# Substitutions in an antibody Fv modeled against the chaperone NapD

The antibody covered a patch of NapD running along one helix, over the loop that follows it and onto the neighboring strands, with a second helix at its edge. The heavy domain (VH) reached this surface mainly through CDR-H2 and CDR-H3, and the light domain (VL) through CDR-L1.

NapD sequence: MSHEQTEDEGYIGCIVGAVVQLKPDTATETGQQLAACAGVEIHGEDEQSRLVITMEAATSKAALKLTEQIQNMDGVLSVTPVYQHCEENQQQDQQGGWKWR

Starting Fv: VH: QVQLLESGGKLVKPGGSLRLSCAASGFTFSGSDMIWIRQAPGKGLEWISYISPYGARKIYADSLMGRFTISRDNAKNSLYLQMNSLRTEDTAVYYCARPATSPFGGLPMKLGKFHWGQGTLVTVSS VL: DIVMTQSPLSLPVTPGEPASISCRSSQSLYRRYSPTYFEWYLQKPGQSPQLLIYLVSNRDSGVPDRFSGSGSGTDFTLKISRVEAEDAGVYYCMQDVQFPITFGGGTKVEIK

Here is the predicted structure of the unmutated complex.
């Protein structure tokens, strides 16, 4: 059972789940670089050098830009978004948060 | 230069509540993870909470038993710790900290080290 | 939880002599897709902790080259090649490879 926590202060932001295909021969190094990005978290991997990640950004536009920046990293073959949840308020900054379990 | 300034520490009675603040400057606050660490007098260091750059992930030490809430206001460059049901064991200096980052390819890349604030003292006593 | 065990707990040192502090983790800190976020801190009396070494072996800016860090897996070492009076204080190791973030219990270095 999924439990989402809505805190007393809420949150605003976007979280994107994606599958990242890495070049196999540099996967360890590229994966470590990806994990070092602020707002990026690795949640799983398979034997074909694919990683399941989440990316956190302020807005959907910022999430798209982050996705493009990751696609342009050496050793990244593709980034395929598979999930997005955004709680944007164009008139308000940082009033909500999405909490993972 | 990076600055983190904790405030709000004071004497409170057991069972009371207190909100700590951490004012940040000298870096892009909204792009940074933040943590709280505490140190009881004469004791070692204990991590207590983490918050992701936009608050999507919040993690707490099990020892807090759900009594503390981490939060942030990125428009104000501020990190908060709401402490409820305080116990004498919560007496400590409370530090906020952030991972140091540097841009690489337009991405904020963690350097593998933390910047720490100066700390604020919370005393929980009858 | 990863338990970080430091030894010795207290280390009296004659100035000019070497010192060595050990930190052992209860499980390997190696993660394939994570740098080894392992740090050494020095806390001088009345001060907040100050970073010495990050990512196992990198000295922070301004840290003298008499400090060196090494290790992998579960075993990590901080060495001071020639201890000076200003090196007195409590040394802590820390891991940030997984939550909860954990610290060693501290090693008090005293100058004899």
């Amino acid at each position: 059972m999924s439990h989402e926590q809505t805190e007393d202060e809420g949150y605003i932001g976007c979280i994107v789940g994606a599958v990242v295909q890495l070049k196999p021969d540099t996967a360890t190094e590229t994966g470590q670089q990806l994990a070092a990005c602020a707002g990026v978290e690795i949640h799983g991997e398979d034997e074909q050098s694919r990683l399941v990640i989440t990316m956190e950004a302020a807005t959907s536009k910022a999430a798209l830009k982050l996705t493009e920046q990751i696609q342009n990293m050496d050793g990244v073959l593709s980034v395929t978004p598979v999930y997005q949840h955004c709680e944007e308020n164009q008139q308000q900054d940082q009033q909500g948060g999405w909490k993972w379990r | 230069q990076v600055q983190l300034l904790e405030s709000g520490g004071k004497l409170v009675k057991p069972g009371g509540s207190l909100r700590l603040s951490c004012a940040a400057s000298g870096f892009t606050f909204s792009g940074s993870d933040m943590i709280w660490i505490r140190q009881a007098p004469g004791k070692g260091l204990e991590w207590i909470s983490y918050i992701s750059p936009y608050g999507a992930r919040k993690i707490y030490a099990d020892s807090l038993m759900g009594r503390f809430t981490i939060s942030r206001d990125n428009a104000k460059n501020s990190l908060y710790l709401q402490m409820n049901s305080l116990r004498t064991e919560d007496t400590a200096v409370y530090y906020c900290a952030r991972p140091a980052t540097s841009p690489f390819g337009g991405l904020p890349m963690k350097l593998g080290k933390f910047h720490w604030g100066q700390g604020t003292l919370v005393t929980v006593s009858s | 939880d990863i338990v970080m065990t430091q030894s010795p707990l207290s280390l009296p040192v004659t100035p000019g002599e070497p010192a060595s502090i050990s930190c052992r983790s209860s499980q390997s800190l190696y993660r394939r897709y994570s740098p080894t976020y392992f740090e050494w801190y020095l806390q001088k009396p009345g001060q907040s902790p100050q970073l010495l070494i990050y990512l196992v072996s990198n000295r922070d800016s301004g840290v003298p080259d008499r400090f060196s860090g090494s290790g992998s897996g579960t075993d990590f070492t901080l060495k001071i090649s020639r201890v000076e009076a200003e090196d007195a204080g409590v040394y802590y190791c820390m891991q940030d490879v997984q939550f909860p973030i954990t610290f060693g219990g501290g090693t008090k270095v005293e100058i004899k």

All structures and binding effects described here were computed, and none was tested at the bench. Numbering is sequential along each chain rather than by an antibody scheme. Binder residues carry VH or VL, and unlabeled residues belong to NapD. Each mutant was made from, and compared with, the best design up to that point, called the template.

## Mutant 1

VH serine 52 was changed to aspartate and VH lysine 110 to leucine. The CDR-H2 serine had hydrogen-bonded to Glu56, while the CDR-H3 lysine had rested on Ala36 and made a main-chain hydrogen bond with it. Predicted affinity decreased sharply, and the starting design remained the template. No reliable complex emerged. A carboxylate beside Glu56 would plausibly be repelled, though the leucine may have contributed.

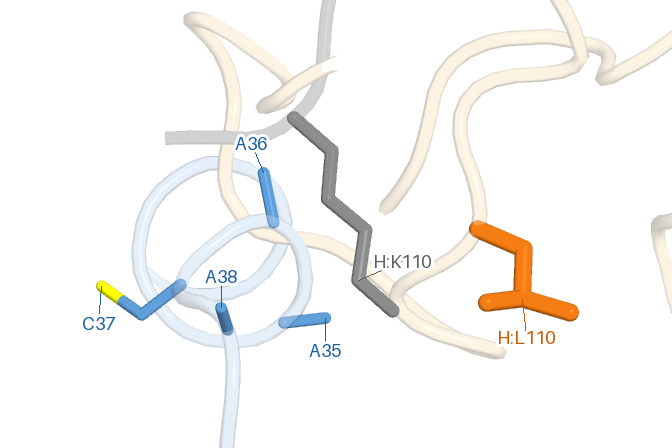
VH lysine 110 to leucine, laid onto the template's pose near Ala36 and Cys37, with the old side chain gray, the new one orange and NapD residues blue. Throughout, dashed lines are the polar contacts of just the one model drawn; the description keeps to bonds found in a majority of the models.

## Mutant 2

In CDR-H2, VH proline 53 became leucine and VH tyrosine 54 became phenylalanine. The proline had only grazed Gly39 and Glu56; the tyrosine had lain against Glu56, Ala57 and Ala58, with a backbone hydrogen bond to Glu56. The pair was predicted to improve binding, and this became the template. In a shifted pose, VH Leu53 packed against Ala38 and Gly39, and VH Phe54 kept the tyrosine's contacts while adding Tyr11. Fuller nonpolar coverage of these small residues probably helped, but neither substitution could be credited alone.

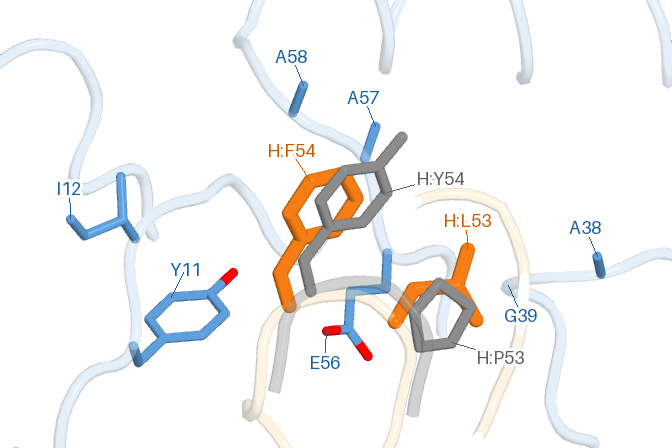
VH proline 53 to leucine and tyrosine 54 to phenylalanine, with Tyr11, Ala38, Gly39 and Glu56 to Ala58.

## Mutant 3

This mutant changed VH phenylalanine 54 to valine and VH glycine 55 to arginine. The ring had spanned Tyr11 and Glu56 to Ala58, and both residues had backbone hydrogen bonds to Glu56. It was expected to be a much weaker binder. The valine still packed there and the arginine bonded to the Tyr11 backbone, but the pose moved, VH residues 54 to 56 lost their bonds to Glu56, and VH Asp33 came close to that like charge. The loop seemed to have slipped off its anchor.

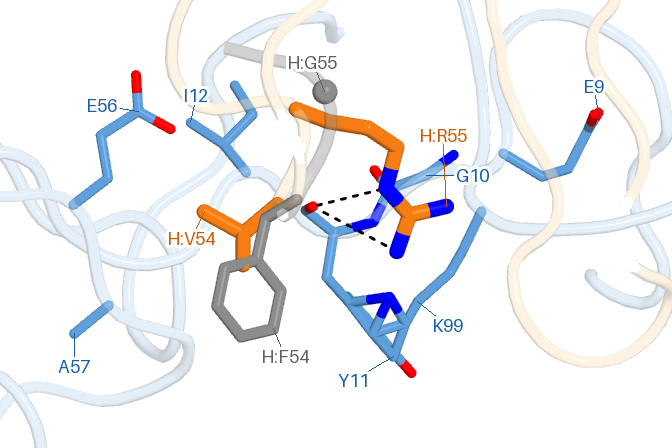
VH phenylalanine 54 to valine and glycine 55 to arginine, with Tyr11, Ile12, Glu56 and Ala57.

## Mutant 4

VH glycine 55 to arginine was next paired with VH leucine 107 to glutamate. The glycine had bonded to Glu56, and the CDR-H3 leucine had packed against Cys37 and Gln69. Binding was predicted to be far worse. The arginine again turned to Tyr11, the glutamate scarcely reached Gln69, and VH Leu53 left Ala38 and Gly39. The shifted pose gave VL Arg32 a salt bridge and VL Tyr33 a hydrogen bond to Glu45, apparently too little to repay the lost packing and backbone bond.

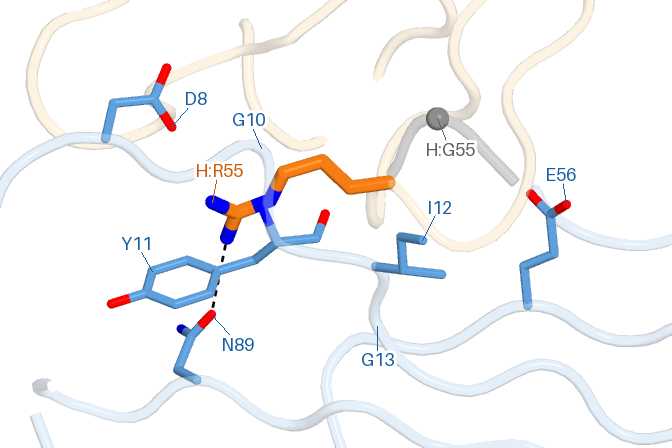
VH glycine 55 to arginine, with Gly10 to Gly13 and Glu56.

## Mutant 5

Here VH leucine 107, on Cys37 and Gln69, went to isoleucine, and VL serine 34, in light contact with Gln32, went to glycine. These substitutions were expected to hurt considerably. The isoleucine only brushed the leucine's partners, and the glycine lay loosely near Gln32 and Ala35. The pose shifted, the Glu45 bonds reappeared, and VH Lys110 stopped packing on Ala36. Leucine's shape may matter beyond its hydrophobicity, although a more flexible CDR-L1 could also have been costly.

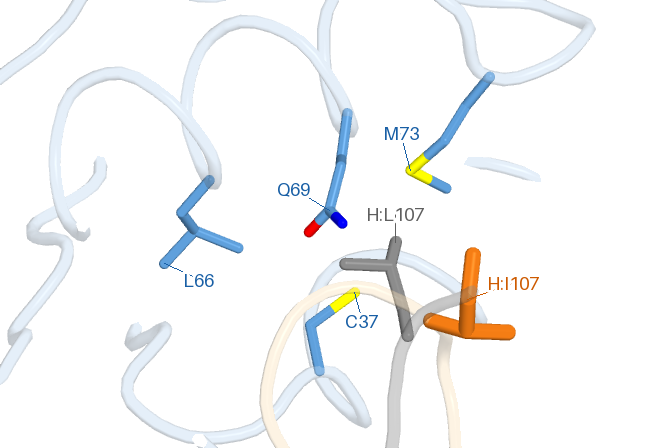
VH leucine 107 to isoleucine, with Cys37, Leu66, Gln69 and Met73.

## Mutant 6

VH proline 108 to tyrosine came with VL serine 34 to alanine. The proline had sat on Ala38 and shared a main-chain hydrogen bond with it; the serine had skimmed Gln32. Predicted affinity was essentially unchanged, so the template stayed. The tyrosine gave up the packing but kept the hydrogen bond, and the alanine remained peripheral. The backbone therefore seemed to matter more than the side chain at VH 108.

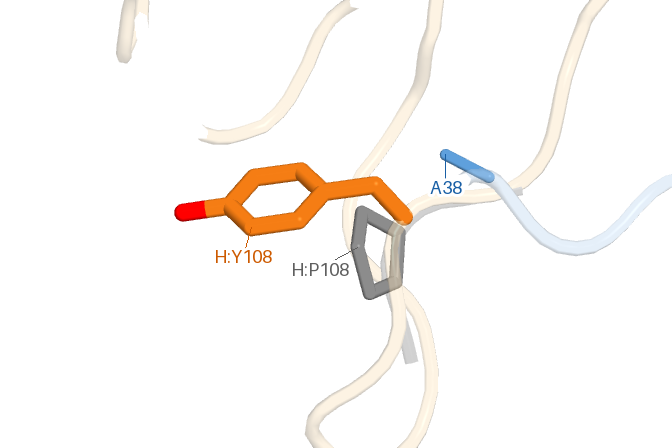
VH proline 108 to tyrosine, beside Ala38.

## Mutant 7

The substitutions were VH leucine 107 to proline and VL serine 34 to threonine, replacing the packing on Cys37 and Gln69 and the slight touch on Gln32. They were predicted to impair binding. The proline retained both partners and added Leu66, the threonine made no lasting contact, and the shifted pose again gained the Glu45 bonds. These contacts did not explain the loss, though proline may have strained CDR-H3.

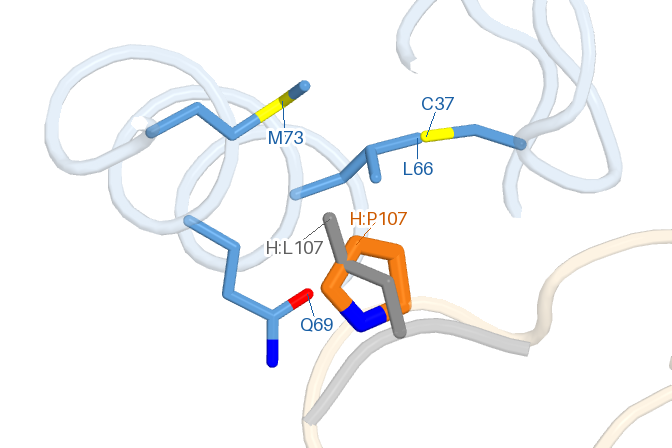
VH leucine 107 to proline, with Cys37, Leu66, Gln69 and Met73.

## Mutant 8

In CDR-H3, VH phenylalanine 104 was changed to asparagine and VH methionine 109 to arginine. The phenylalanine had no persistent partner on NapD, whereas the methionine had lain across Gln33, Ala36 and Cys37. Predicted affinity decreased. The asparagine made no steady contact, and the arginine only grazed Ala36. As the pose moved, the Glu45 bonds formed but VH Pro108 lost its hold on Ala38. A charged group probably suited this helix end less well than methionine's flexible, nonpolar chain.

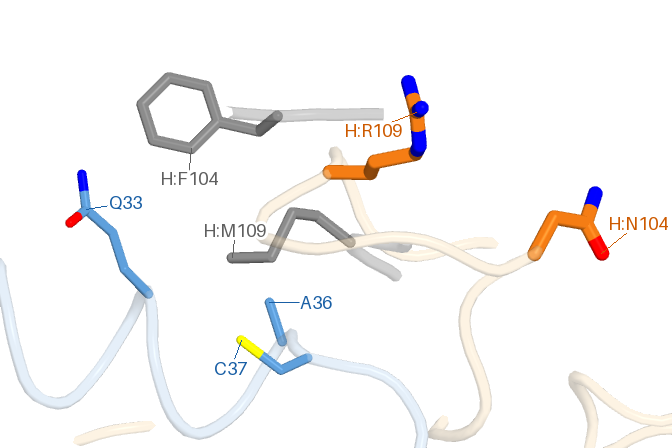
VH phenylalanine 104 to asparagine and methionine 109 to arginine, with Gln33, Ala36 and Cys37.

## Mutant 9

This mutant took VH serine 52 to arginine and VH leucine 53 to arginine. The serine had bonded to Glu56, and the leucine had covered Ala38 and Gly39. It was expected to bind much worse, and the complex could not be modeled with confidence. Although Glu41 and Glu56 offered opposite charges, adjacent arginines were likely too bulky for this close approach.

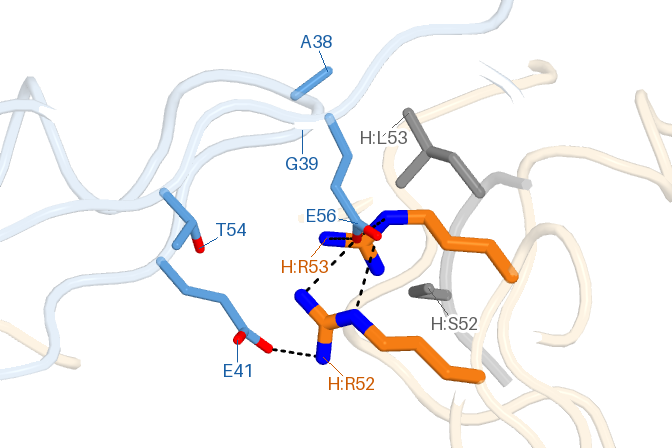
VH serine 52 to arginine and leucine 53 to arginine, with Ala38, Gly39, Glu41 and Glu56.

## Mutant 10

The only substitution was VH alanine 56 to phenylalanine. The alanine had touched Tyr11 and Glu56, with a backbone hydrogen bond to the latter. This mutant was expected to be a stronger binder and became the template. The ring spread over Gly13, Cys14, Ile15, Glu56, His85 and Glu87, and VL Ser34 gained a backbone bond to Gln32. Covering strand surface beyond alanine's reach apparently outweighed losing the bonds from VH 55 and VH 56 to Glu56.

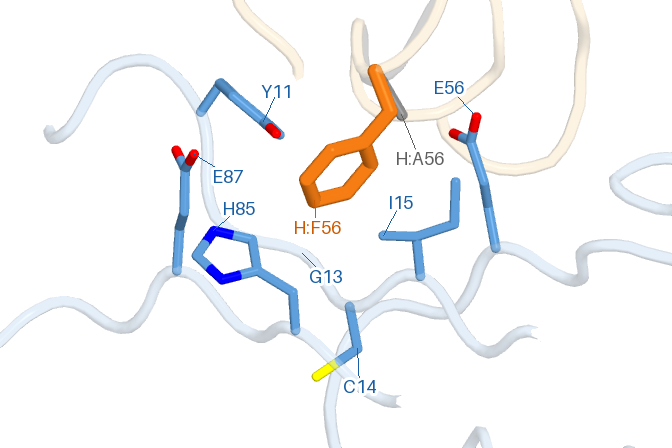
VH alanine 56 to phenylalanine, with Gly13 to Ile15, Glu56, His85 and Glu87.

## Mutant 11

VH phenylalanine 54 went to arginine and VH phenylalanine 56 to threonine. The first had covered Gly13 and Glu56 to Ala58, the second the adjoining strand surface. A large decrease in affinity was predicted. No dependable pose was found, plausibly because both rings' nonpolar packing was removed at once.

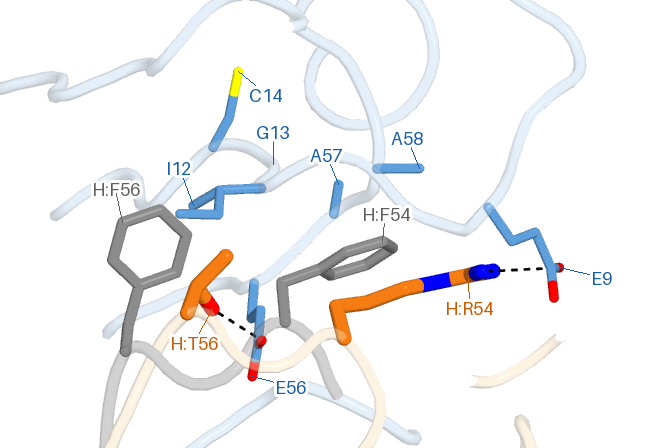
VH phenylalanine 54 to arginine and phenylalanine 56 to threonine, with Gly13, Cys14 and Glu56 to Ala58.

## Mutant 12

VH leucine 111 to threonine was combined with VL tyrosine 37 to tryptophan. The leucine had no stable contact with NapD, and the CDR-L1 tyrosine had just reached Ala35 and Ala36. Predicted affinity increased, making this the template. The tryptophan packed against Ala36 and the threonine stayed out of contact, while VH Leu53 lost Ala38. The larger ring may have filled space beside the helix, but an indirect effect of the threonine could not be excluded.

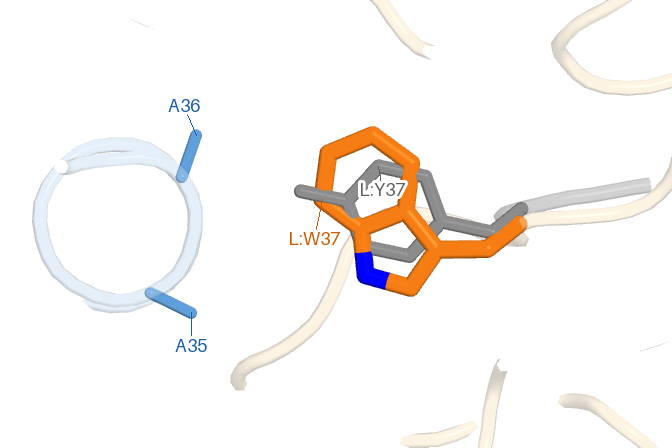
VL tyrosine 37 to tryptophan, with Ala35 and Ala36.

## Mutant 13

VH serine 52, hydrogen-bonded to Glu56, was changed to histidine alone. This was predicted to impair binding severely. The histidine still bonded to Glu56 and even packed against it, but the pose shifted: VH Leu53 left Gly39, and VH Phe54 lost both Gly13 and its backbone bond to Glu56. The position evidently needed smallness as well as a hydrogen-bond donor.

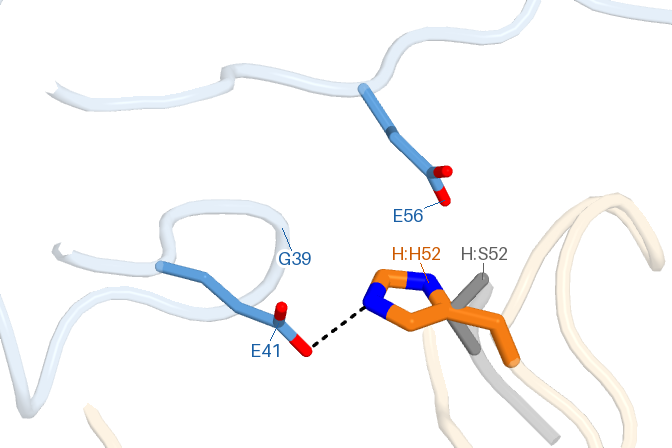
VH serine 52 to histidine, with Gly39, Glu41 and Glu56.

## Mutant 14

VH serine 52 to aspartate was paired with VH glycine 55 to leucine. The serine had bonded to Glu56, while the glycine by now only skirted Tyr11 and Glu56. The mutant was expected to be a far weaker binder. The leucine packed against Glu9 and Tyr11, but the aspartate sat close to Glu56, and VH Phe54 lost its backbone bond there. Charge repulsion was a likely cause, perhaps compounded by losing glycine's conformational freedom.

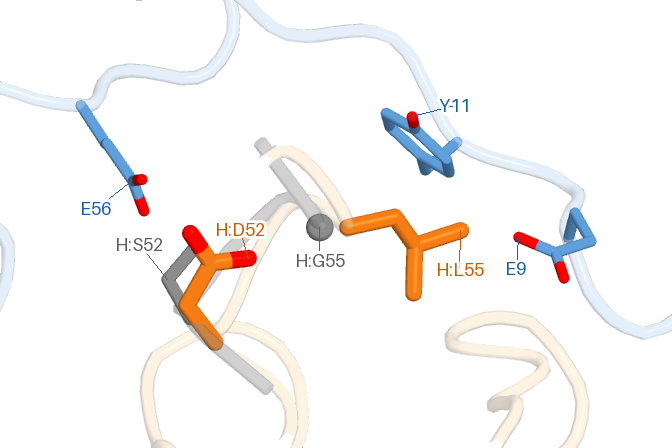
VH serine 52 to aspartate and glycine 55 to leucine, with Glu9, Tyr11 and Glu56.

## Mutant 15

Here VH phenylalanine 54 became aspartate and VH phenylalanine 56 became tryptophan. Together the rings had covered Gly13 to Ile15, Glu56 to Ala58 and Glu87. Predicted affinity fell steeply. In a shifted pose, the aspartate bonded to the Cys14 backbone but lay near Glu56, and the tryptophan packed only on His85 and Glu87. Repulsion and an oversized ring may both have displaced the loop.

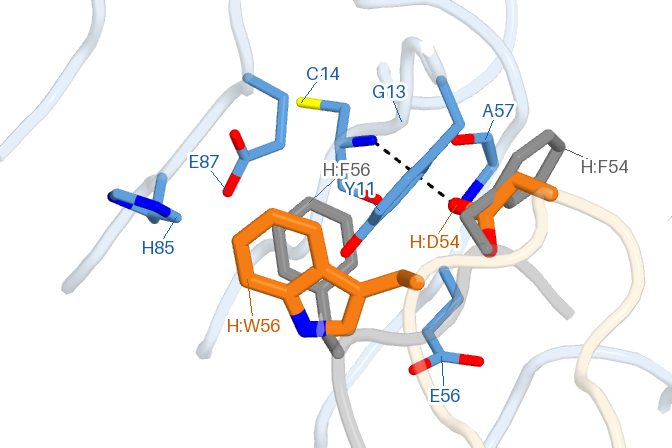
VH phenylalanine 54 to aspartate and phenylalanine 56 to tryptophan, with Gly13, Cys14, Glu56, His85 and Glu87.

## Mutant 16

VH phenylalanine 56 to serine came with VH phenylalanine 114 to tyrosine. The former had packed on Gly13 to Ile15, Glu56 and Glu87; the latter had no steady contact. The pair was predicted to bind worse. The serine touched Tyr11 and Ile15 and hydrogen-bonded to Glu56, but Gly13, Cys14 and Glu87 slipped out of its reach, and the tyrosine found no partner. As in mutant 10, ring packing seemed worth more than extra hydrogen bonds.

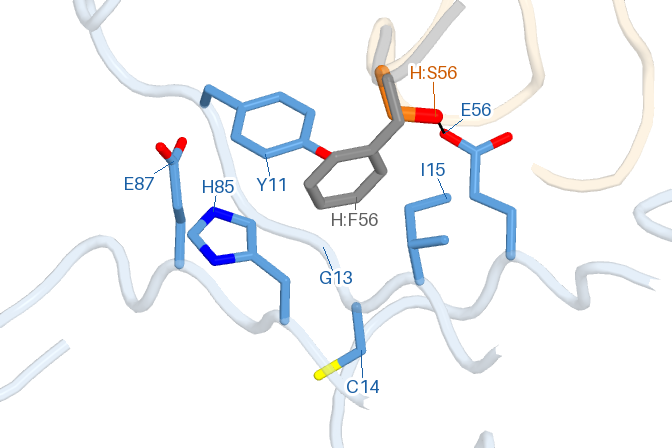
VH phenylalanine 56 to serine, with Tyr11, Gly13 to Ile15, Glu56 and Glu87.

## The best design and what NapD favored

Mutant 12 was the best overall, with a confidently modeled interface, and was predicted to bind far better than the start. It carried VH Leu53, Phe54, Phe56 and Thr111, and VL Trp37.

Final Fv: VH: QVQLLESGGKLVKPGGSLRLSCAASGFTFSGSDMIWIRQAPGKGLEWISYISLFGFRKIYADSLMGRFTISRDNAKNSLYLQMNSLRTEDTAVYYCARPATSPFGGLPMKTGKFHWGQGTLVTVSS VL: DIVMTQSPLSLPVTPGEPASISCRSSQSLYRRYSPTWFEWYLQKPGQSPQLLIYLVSNRDSGVPDRFSGSGSGTDFTLKISRVEAEDAGVYYCMQDVQFPITFGGGTKVEIK

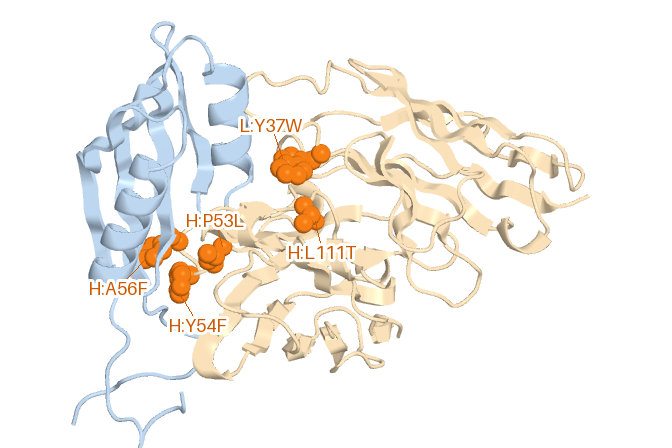
The final complex, with NapD pale blue, the Fv pale orange and the side chains that differ from the start as orange spheres.

The predictions favored a CDR-H2 fitted closely around Glu56: a small, neutral donor at VH 52, leucine at VH 53 against Gly39, and phenylalanines at VH 54 and VH 56 over Ala57, Ala58 and Gly13 to Ile15. VH Arg57 kept a salt bridge to Glu41 throughout the line of templates. Along the helix and its following loop, the models preferred nonpolar leucine at VH 107 and methionine at VH 109, with main-chain bonds from VH 108 to Ala38 and VH 110 to Ala36. In CDR-L1, VL Arg32 and VL Tyr33 held the helix near Thr28, and a large aromatic at VL 37 appeared to suit Ala36.

The predictions disfavored bulk at VH 52, acids beside Glu56 and charged replacements for the nonpolar contacts. Every mutant that replaced VH Gly55 or VH Leu107 was also predicted to bind worse, though always with a second substitution present. New polar contacts, such as those to Glu45, did not compensate in these models when the loops lost their fit.